Researcher: The target is a DUF3168 domain-containing protein from Aneurinibacillus aneurinilyticus.

Target sequence: MAYTSYIKKTKQRLLVVPAPPTEKNPISTIGVCTYFSGNPTNETFELTITLSEIVVSALGVKEEDAKKQIRDFIQSEYTWNMEAYKNLTFAKSLNRDKGVLQFGIITDVEESEEQ

Starting nanobody, numbered sequentially: QVQLVESGGGPVEAGGSLRLSCAASGRTVGDVNRAWFRQAPGKEREFLSVLPPDEPRESIADSVKGRFTMSRDPAKITVYLQMNGLKPEDTAVYYCAAIYEEEDEGEGFFFFYFDWGQGTQVTVSS

Backbone model:
Amino acid sequence: MAYTSYIKKTKQRLLVVPAPPTEKNPISTIGVCTYFSGNPTNETFELTITLSEIVVSALGVKEEDAKKQIRDFIQSEYTWNMEAYKNLTFAKSLNRDKGVLQFGIITDVEESEEQ
Amino acid sequence: QVQLVESGGGPVEAGGSLRLSCAASGRTVGDVNRAWFRQAPGKEREFLSVLPPDEPRESIADSVKGRFTMSRDPAKITVYLQMNGLKPEDTAVYYCAAIYEEEDEGEGFFFFYFDWGQGTQVTVSS
């Protein structure tokens, strides 16, 4: 089950994909998708970076070095990649056939013990 | 969906080497991304490496760069993790994953989907 919100003006989608309930260690993902026609443009990347920085900041990772790390990761030449950053794992997918650039965060939602 | 089976774990002395294998079976979606993670007791699951289908070179976490190498047998859909210079800190359950890009048929959003193996225990003694 995925929770999603679409931003028509920028052709972007924000989504949360919870781990299935049968997982031993629940892993959720938060995704930022930016859709494009033809080849991706500088705007495609800038829109993706901007929304992704907002999402990562909302998860409590607000350092200026985080913004540079996210930008470099999204702008890298890889069409698919992952990397660890602090307690998060970043993923990137550039799918030219479907016209989508996705940034994803793999996160452990079990961070707070106390209510 | 992909079924994954890890093997090759076990006890090893510090400084030693192990080679983990992950075989895919069942209905495998063509060129999927294959990755290794690990989880030490009381810790979050940690990304180690990924070998994308369209890239010749692995991406590997800084914490294990230079010691761990991921490889693939493309004809047999098996991936490997070669672990050298093992330290007690490497003690963990090691998981392989198959990672897909999925598109929702209705709204067309795109998301990452993970299939996990059962894990294999690596225990590094001093």

Modeller: All structures here are computed, and each outcome rests on a predicted interface score rather than a measurement.

Researcher: What does Phe109Tyr/Phe110Val/Phe112Tyr do in the nanobody's CDR3? Phe109 touches target Ala2, Thr4 and Arg13, Phe110 touches Val100, and Phe112 lies across Trp80, Ala91, Lys92, Ser93, Gln102 and Gly104.

Modeller: It is predicted to impair binding. The pose shifts, and Tyr112 hydrogen-bonds to target Ser93 but gives up most of the old packing. Its hydroxyl may fit poorly there, though the edits aren't separable.

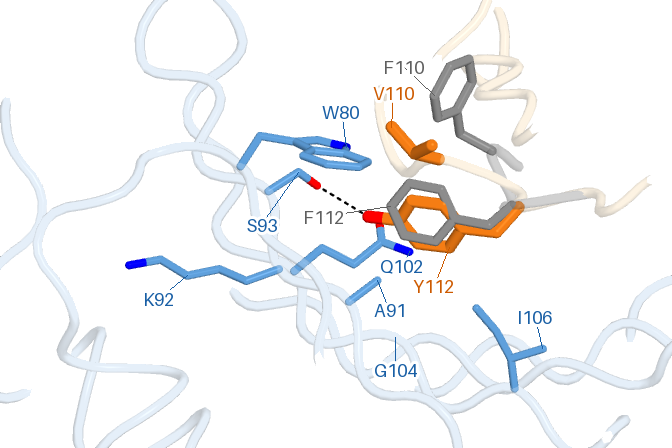
Phe112Tyr and Phe110Val near target Trp80, Ala91 and Gln102, with the old binder overlaid on the new pose (old side chains gray, new orange, target blue). Each close-up shows one of several predicted models, with close polar atoms joined by dashes; the discussion ignores those that don't recur across predictions.

Researcher: Back on the starting design, what about Ile99Val/Phe109Asp? Ile99, also in CDR3, rests against target Trp80 and Met82.

Modeller: That variant is inferior by the score. Val99 keeps both partners and Asp109 forms a salt bridge with target Arg13, while binder Asn33 loses its hydrogen bond to Trp80. The cause is unclear.

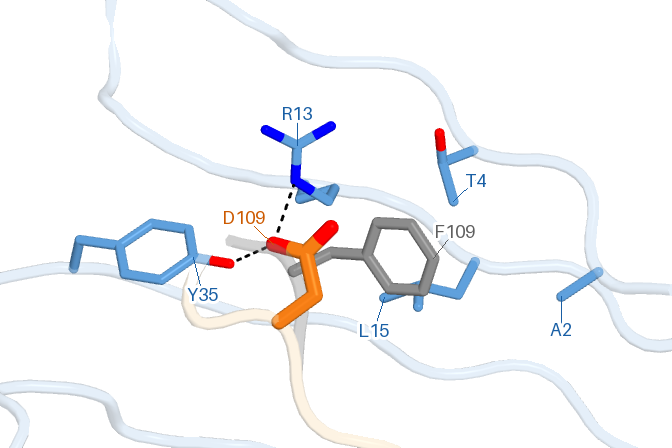
Phe109Asp beside target Arg13, Leu15 and Tyr35.

Researcher: And Asp54Glu/Ser59Asp/Phe111His/Phe112Trp? In CDR2, Asp54 has no lasting contact and Ser59 hydrogen-bonds to target Asn81. Phe111 touches target Val17.

Modeller: These edits are predicted to impair binding. Asp59 sits near target Glu83, inviting repulsion, His111 leaves Val17, and Trp112 misses Trp80. Any of these could contribute.

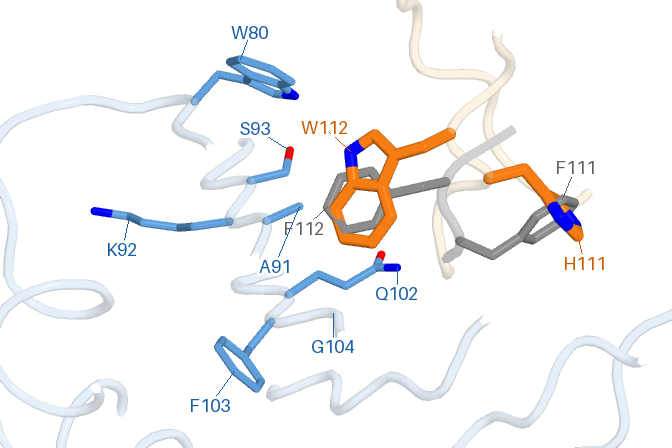
Phe112Trp and Phe111His, with target Trp80, Ala91 and Gln102.

Researcher: What about Glu101Asp/Phe110Tyr? Glu101, in CDR3, hydrogen-bonds to target Ser93 and Asn95.

Modeller: The score is essentially unchanged, so the starting design stays. Asp101 bonds to target Trp80 and Ser93, and Tyr110 adds packing against Lys98. Lost contacts at binder Asn33 and Phe109 may offset that.

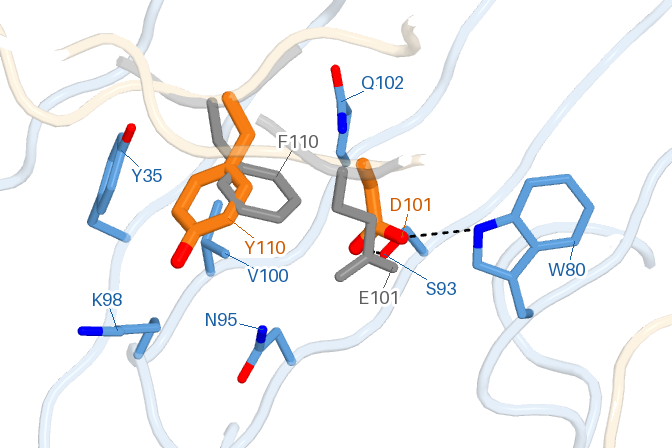
Phe110Tyr and Glu101Asp among target Trp80, Ser93, Lys98 and Val100.

Researcher: Consider Glu101Ser/Glu107Ser/Phe112Gly/Phe114Tyr. Glu107 forms a salt bridge with target Arg13, and Phe114 touches target Ile106.

Modeller: It is far inferior by the score, and the nanobody cannot be placed reliably. Glycine removes the broadly packed ring at 112, a plausible cause among four edits.

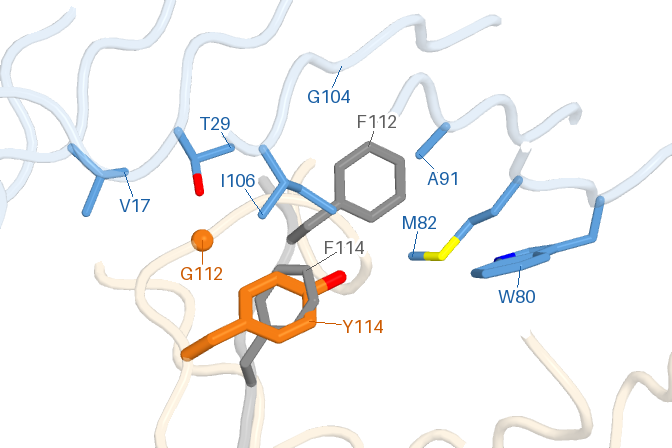
The sites of Phe112Gly and Phe114Tyr, with target Trp80, Ala91 and Ile106.

Researcher: How does Glu101Asp/Phe111Tyr fare, at the residues touching target Ser93, Asn95 and Val17?

Modeller: It is predicted to improve binding and becomes the working design. Asp101 bonds to target Trp80 and Ser93, and Tyr111 stays on Val17. Glu101Asp brought no gain with its earlier partner, so Tyr111 may matter, although its contacts don't show why.

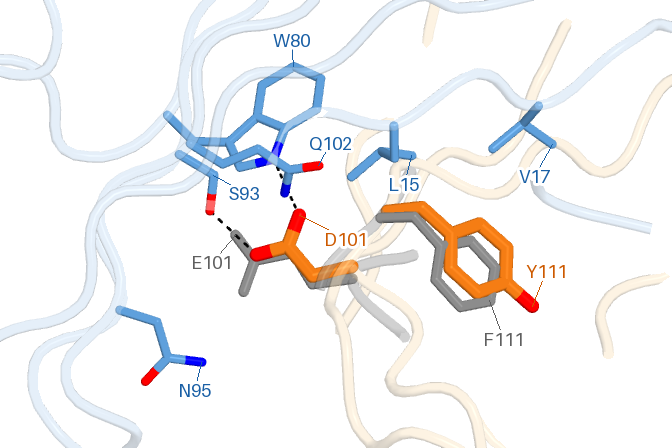
Glu101Asp and Phe111Tyr near target Val17, Trp80 and Ser93.

Researcher: Next is Asn33Gly/Phe110Tyr/Phe114Val. Asn33, in CDR1, leans on target Trp80. Phe110 now touches target Lys98 and Val100, and Phe114 touches Ile27 and Ile106.

Modeller: This one is superior by the score, and all three edits carry forward. Gly33 only grazes target Trp80, Val114 keeps Ile106, and Tyr110 adds a hydrogen bond to Asn95. Framework Arg45 also pairs with target Asp108. The added polar contacts may outweigh the lost bulk.

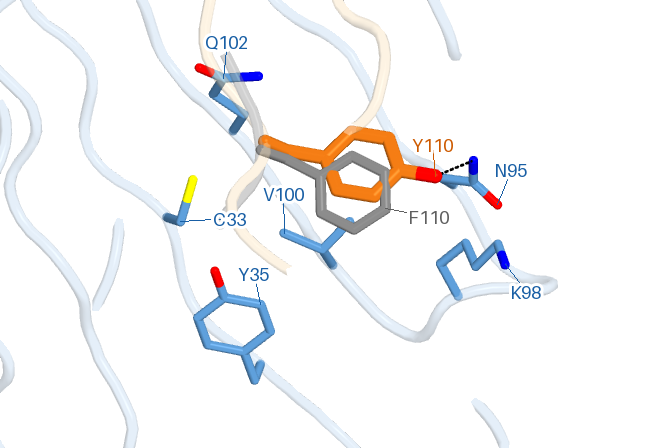
Phe110Tyr beside target Asn95, Lys98 and Val100.

Researcher: What happens with Gly33Ala/Phe109Met? Gly33 hardly meets the target, while Phe109 lies against its Thr4, Arg13 and Leu15.

Modeller: Predicted binding stays about level, and the working design stands. Ala33 gains packing on target Trp80 while Met109 loses Leu15, perhaps an even trade.

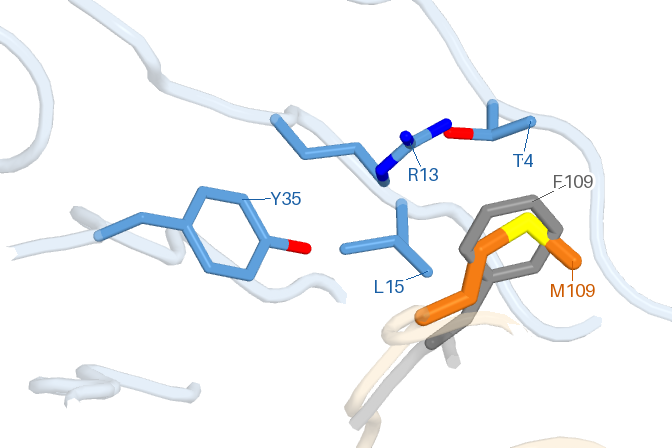
Phe109Met with target Thr4, Arg13 and Leu15.

Researcher: And Pro52Glu/Arg57Lys/Ile99Val? In CDR2, Pro52 rests on target Trp80, while Arg57 touches Tyr78 and hydrogen-bonds to Asn81 and the Trp80 backbone. Ile99 meets target Trp80, Met82 and Ile106.

Modeller: The combination is predicted to impair binding. Val99 keeps its contacts, but Glu52 only brushes target Trp80, and Lys57 loses the backbone bond. A looser hold on that tryptophan is the likely cost.

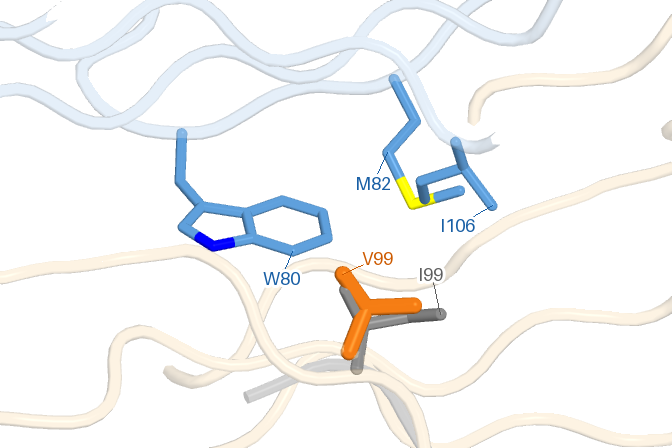
Ile99Val against target Trp80, Met82 and Ile106.

Researcher: What of Glu55Met/Ser59Pro/Phe109Leu? Glu55, in CDR2, skims target Thr79, Ser59 bonds to Asn81, and Phe109 covers Thr4, Arg13 and Leu15.

Modeller: By the score, it is inferior. Met55 reaches target Tyr78 and Leu109 keeps all three partners. Proline cannot donate serine's hydrogen bond, however, and binder Arg57 loses its bond to Trp80, so the trouble probably lies in CDR2.

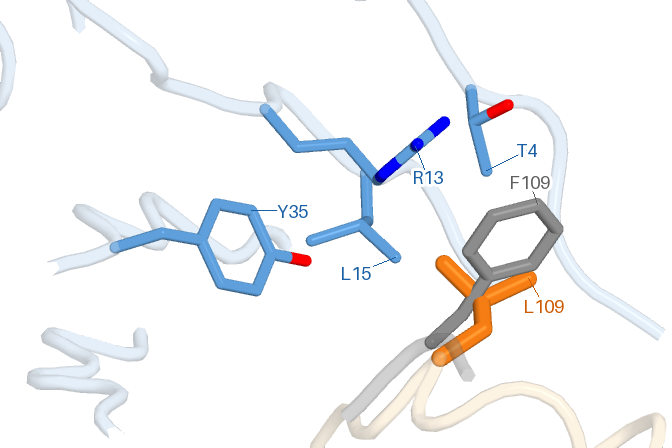
Phe109Leu near target Thr4, Arg13 and Leu15.

Researcher: How about Arg57Thr/Glu102Tyr/Phe109Glu? Arg57 holds target Tyr78, Trp80 and Asn81, whereas Glu102, in CDR3, has no regular partner.

Modeller: The variant is predicted to impair binding. Glu109 forms a salt bridge with target Arg13, but neither Thr57 nor Tyr102 engages the target. Threonine is probably too short to replace arginine.

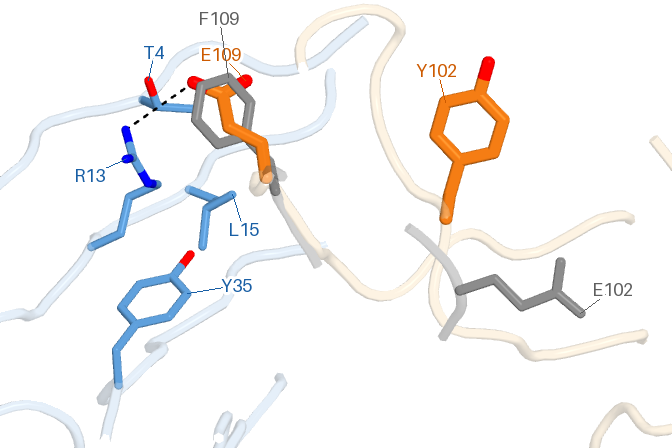
Phe109Glu and Glu102Tyr, with target Arg13 and Leu15.

Researcher: Now take Asp54Gly/Glu107Thr/Phe109Asp/Tyr113Arg. Asp54 and Glu107 have no persistent contacts here, Phe109 still covers its three partners, and Tyr113 grazes target Thr29.

Modeller: It is superior by the score and becomes the working design. Asp109 pairs with target Arg13 and touches Leu15, while the other new residues make no stable contact. Phe109Asp also appeared in an inferior variant, so the salt bridge alone is an unlikely explanation. Removing nearby negative charge may help the aspartate.

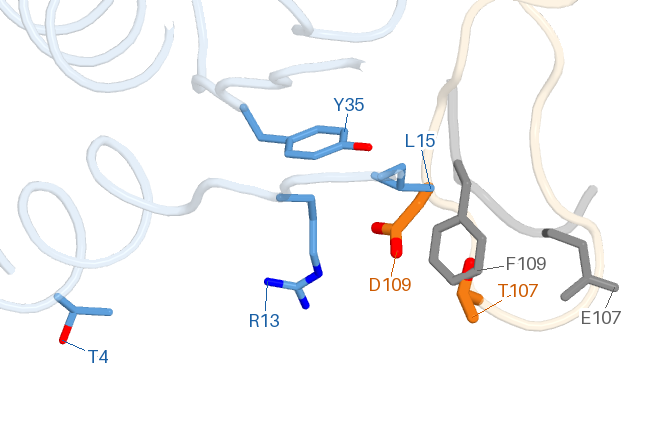
Phe109Asp and Glu107Thr, with target Arg13, Leu15 and Tyr35.

Researcher: What does Ser59Asn/Tyr110His/Phe112Asp do? Ser59 now bonds to the backbone of target Met82, and Tyr110 touches Tyr35, Lys98 and Val100. Phe112 spans target residues 91 to 93, Gln102 and Gly104, with backbone bonds to Thr29 and Gln102.

Modeller: It is predicted to impair binding severely. The pose moves, Asn59 keeps its bond, His110 loses target Val100, and Asp112 makes only glancing contacts. A small charged group probably cannot substitute for a ring lying across these strands.

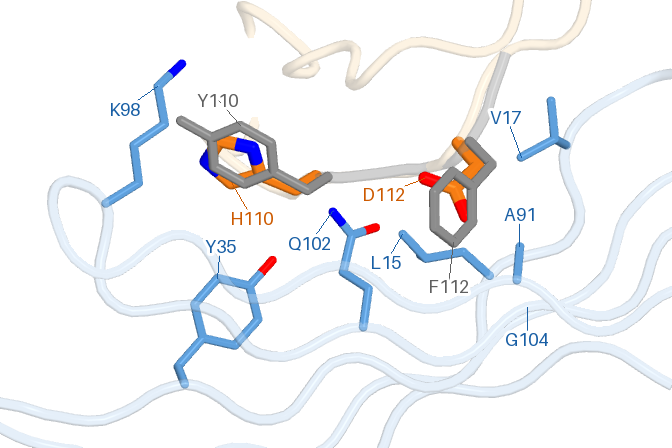
Phe112Asp and Tyr110His near target Tyr35, Ala91 and Gln102.

Researcher: And Arg57Asp/Ser59Leu/Ile99Trp/Phe112Tyr? The first three old residues line the target stretch from Tyr78 to Met82, and Phe112 covers the patch around Ala91.

Modeller: The score rates it far inferior, with no dependable placement. Lost hydrogen bonds and added bulk could both contribute, but no single edit can be blamed.

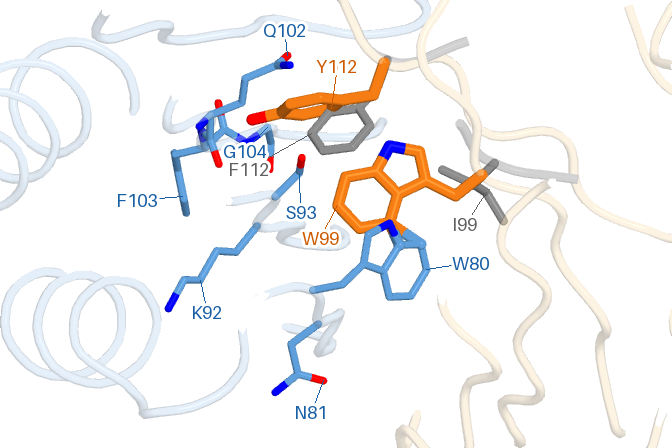
The sites of Phe112Tyr and Ile99Trp, with target Trp80, Ser93 and Gln102.

Researcher: What about Ile99Val/Glu102Tyr/Gly106Asp/Asp109Tyr? Ile99 touches target Trp80 and Met82, Glu102 and Gly106 lack steady partners, and Asp109 pairs with target Arg13.

Modeller: Together they are predicted to improve binding, giving a new working design. Val99 keeps its partners, and Tyr102 and Asp106 stay off the target. Tyr109 trades the salt bridge for packing on target Thr4, Arg13 and Leu15, while binder Glu103 pairs with Lys98. Those contacts may help, but Val99, Tyr102 and Tyr109 each appeared in inferior variants, so context seems important.

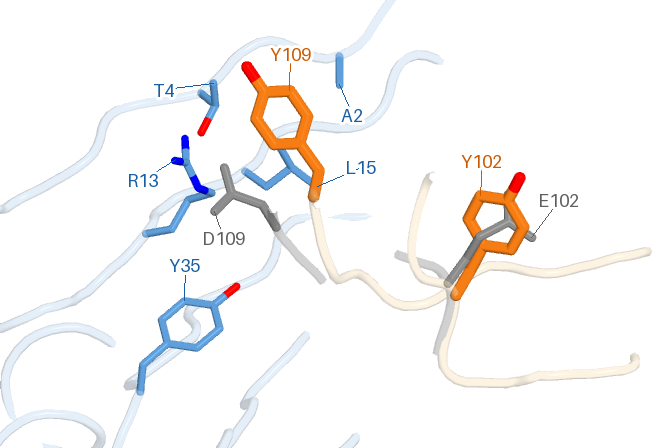
Asp109Tyr and Glu102Tyr, with target Thr4, Arg13 and Leu15.

Researcher: How does Ser59Glu/Phe112Thr compare? Ser59 bonds to target Asn81, and Phe112 covers Trp80 and the patch around Ala91.

Modeller: It is inferior by the score. Glu59 touches target Asn81 without the hydrogen bond. Thr112 keeps the backbone bonds to Thr29 and Gln102 and adds another bond to Gln102, but that apparently cannot replace the ring's packing.

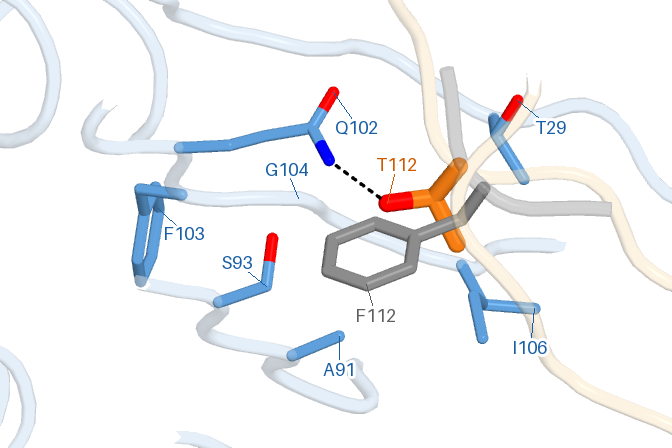
Phe112Thr beside target Thr29, Ala91 and Gln102.

Researcher: Which design is best overall?

Modeller: The working design that took on Ile99Val/Glu102Tyr/Gly106Asp/Asp109Tyr. It is far superior to the start by the score, with a confidently predicted interface.

Final sequence: QVQLVESGGGPVEAGGSLRLSCAASGRTVGDVGRAWFRQAPGKEREFLSVLPPGEPRESIADSVKGRFTMSRDPAKITVYLQMNGLKPEDTAVYYCAAVYDYEDEDTGYYYFRVDWGQGTQVTVSS

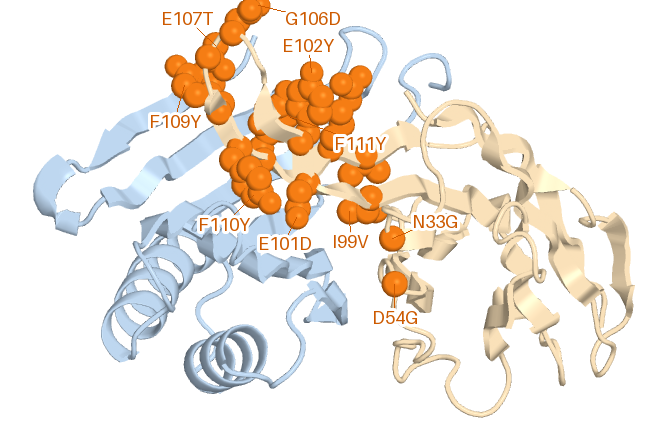
The final complex, with the target pale blue, the binder pale orange and side chains that differ from the start as orange spheres.

Researcher: What does this target want from a binder?

Modeller: The predictions favor phenylalanine at binder position 112, lying across target Trp80, residues 91 to 93, Gln102 and Gly104. Every variant replacing it is inferior, even with another aromatic, though each carries other edits too.

They also favor nonpolar cover for target Trp80 and Met82, supplied by binder Phe37, Phe47, Val50, Pro52 and valine or isoleucine at 99. Alongside, binder Arg57 reaches Tyr78 and the small Ser59 bonds to Asn81.

In CDR3, tyrosines at 110 and 111 suit target Asn95, Lys98, Val100 and Val17, while acidic Asp101 and Glu103 meet Ser93 and Lys98. Position 109, facing target Arg13, accepts a ring or an acid depending on context, and valine suffices at 114.

The predictions argue against replacing Phe112, Arg57 or Ser59, and against putting acids at 52 or 59, beside target Trp80 and Glu83.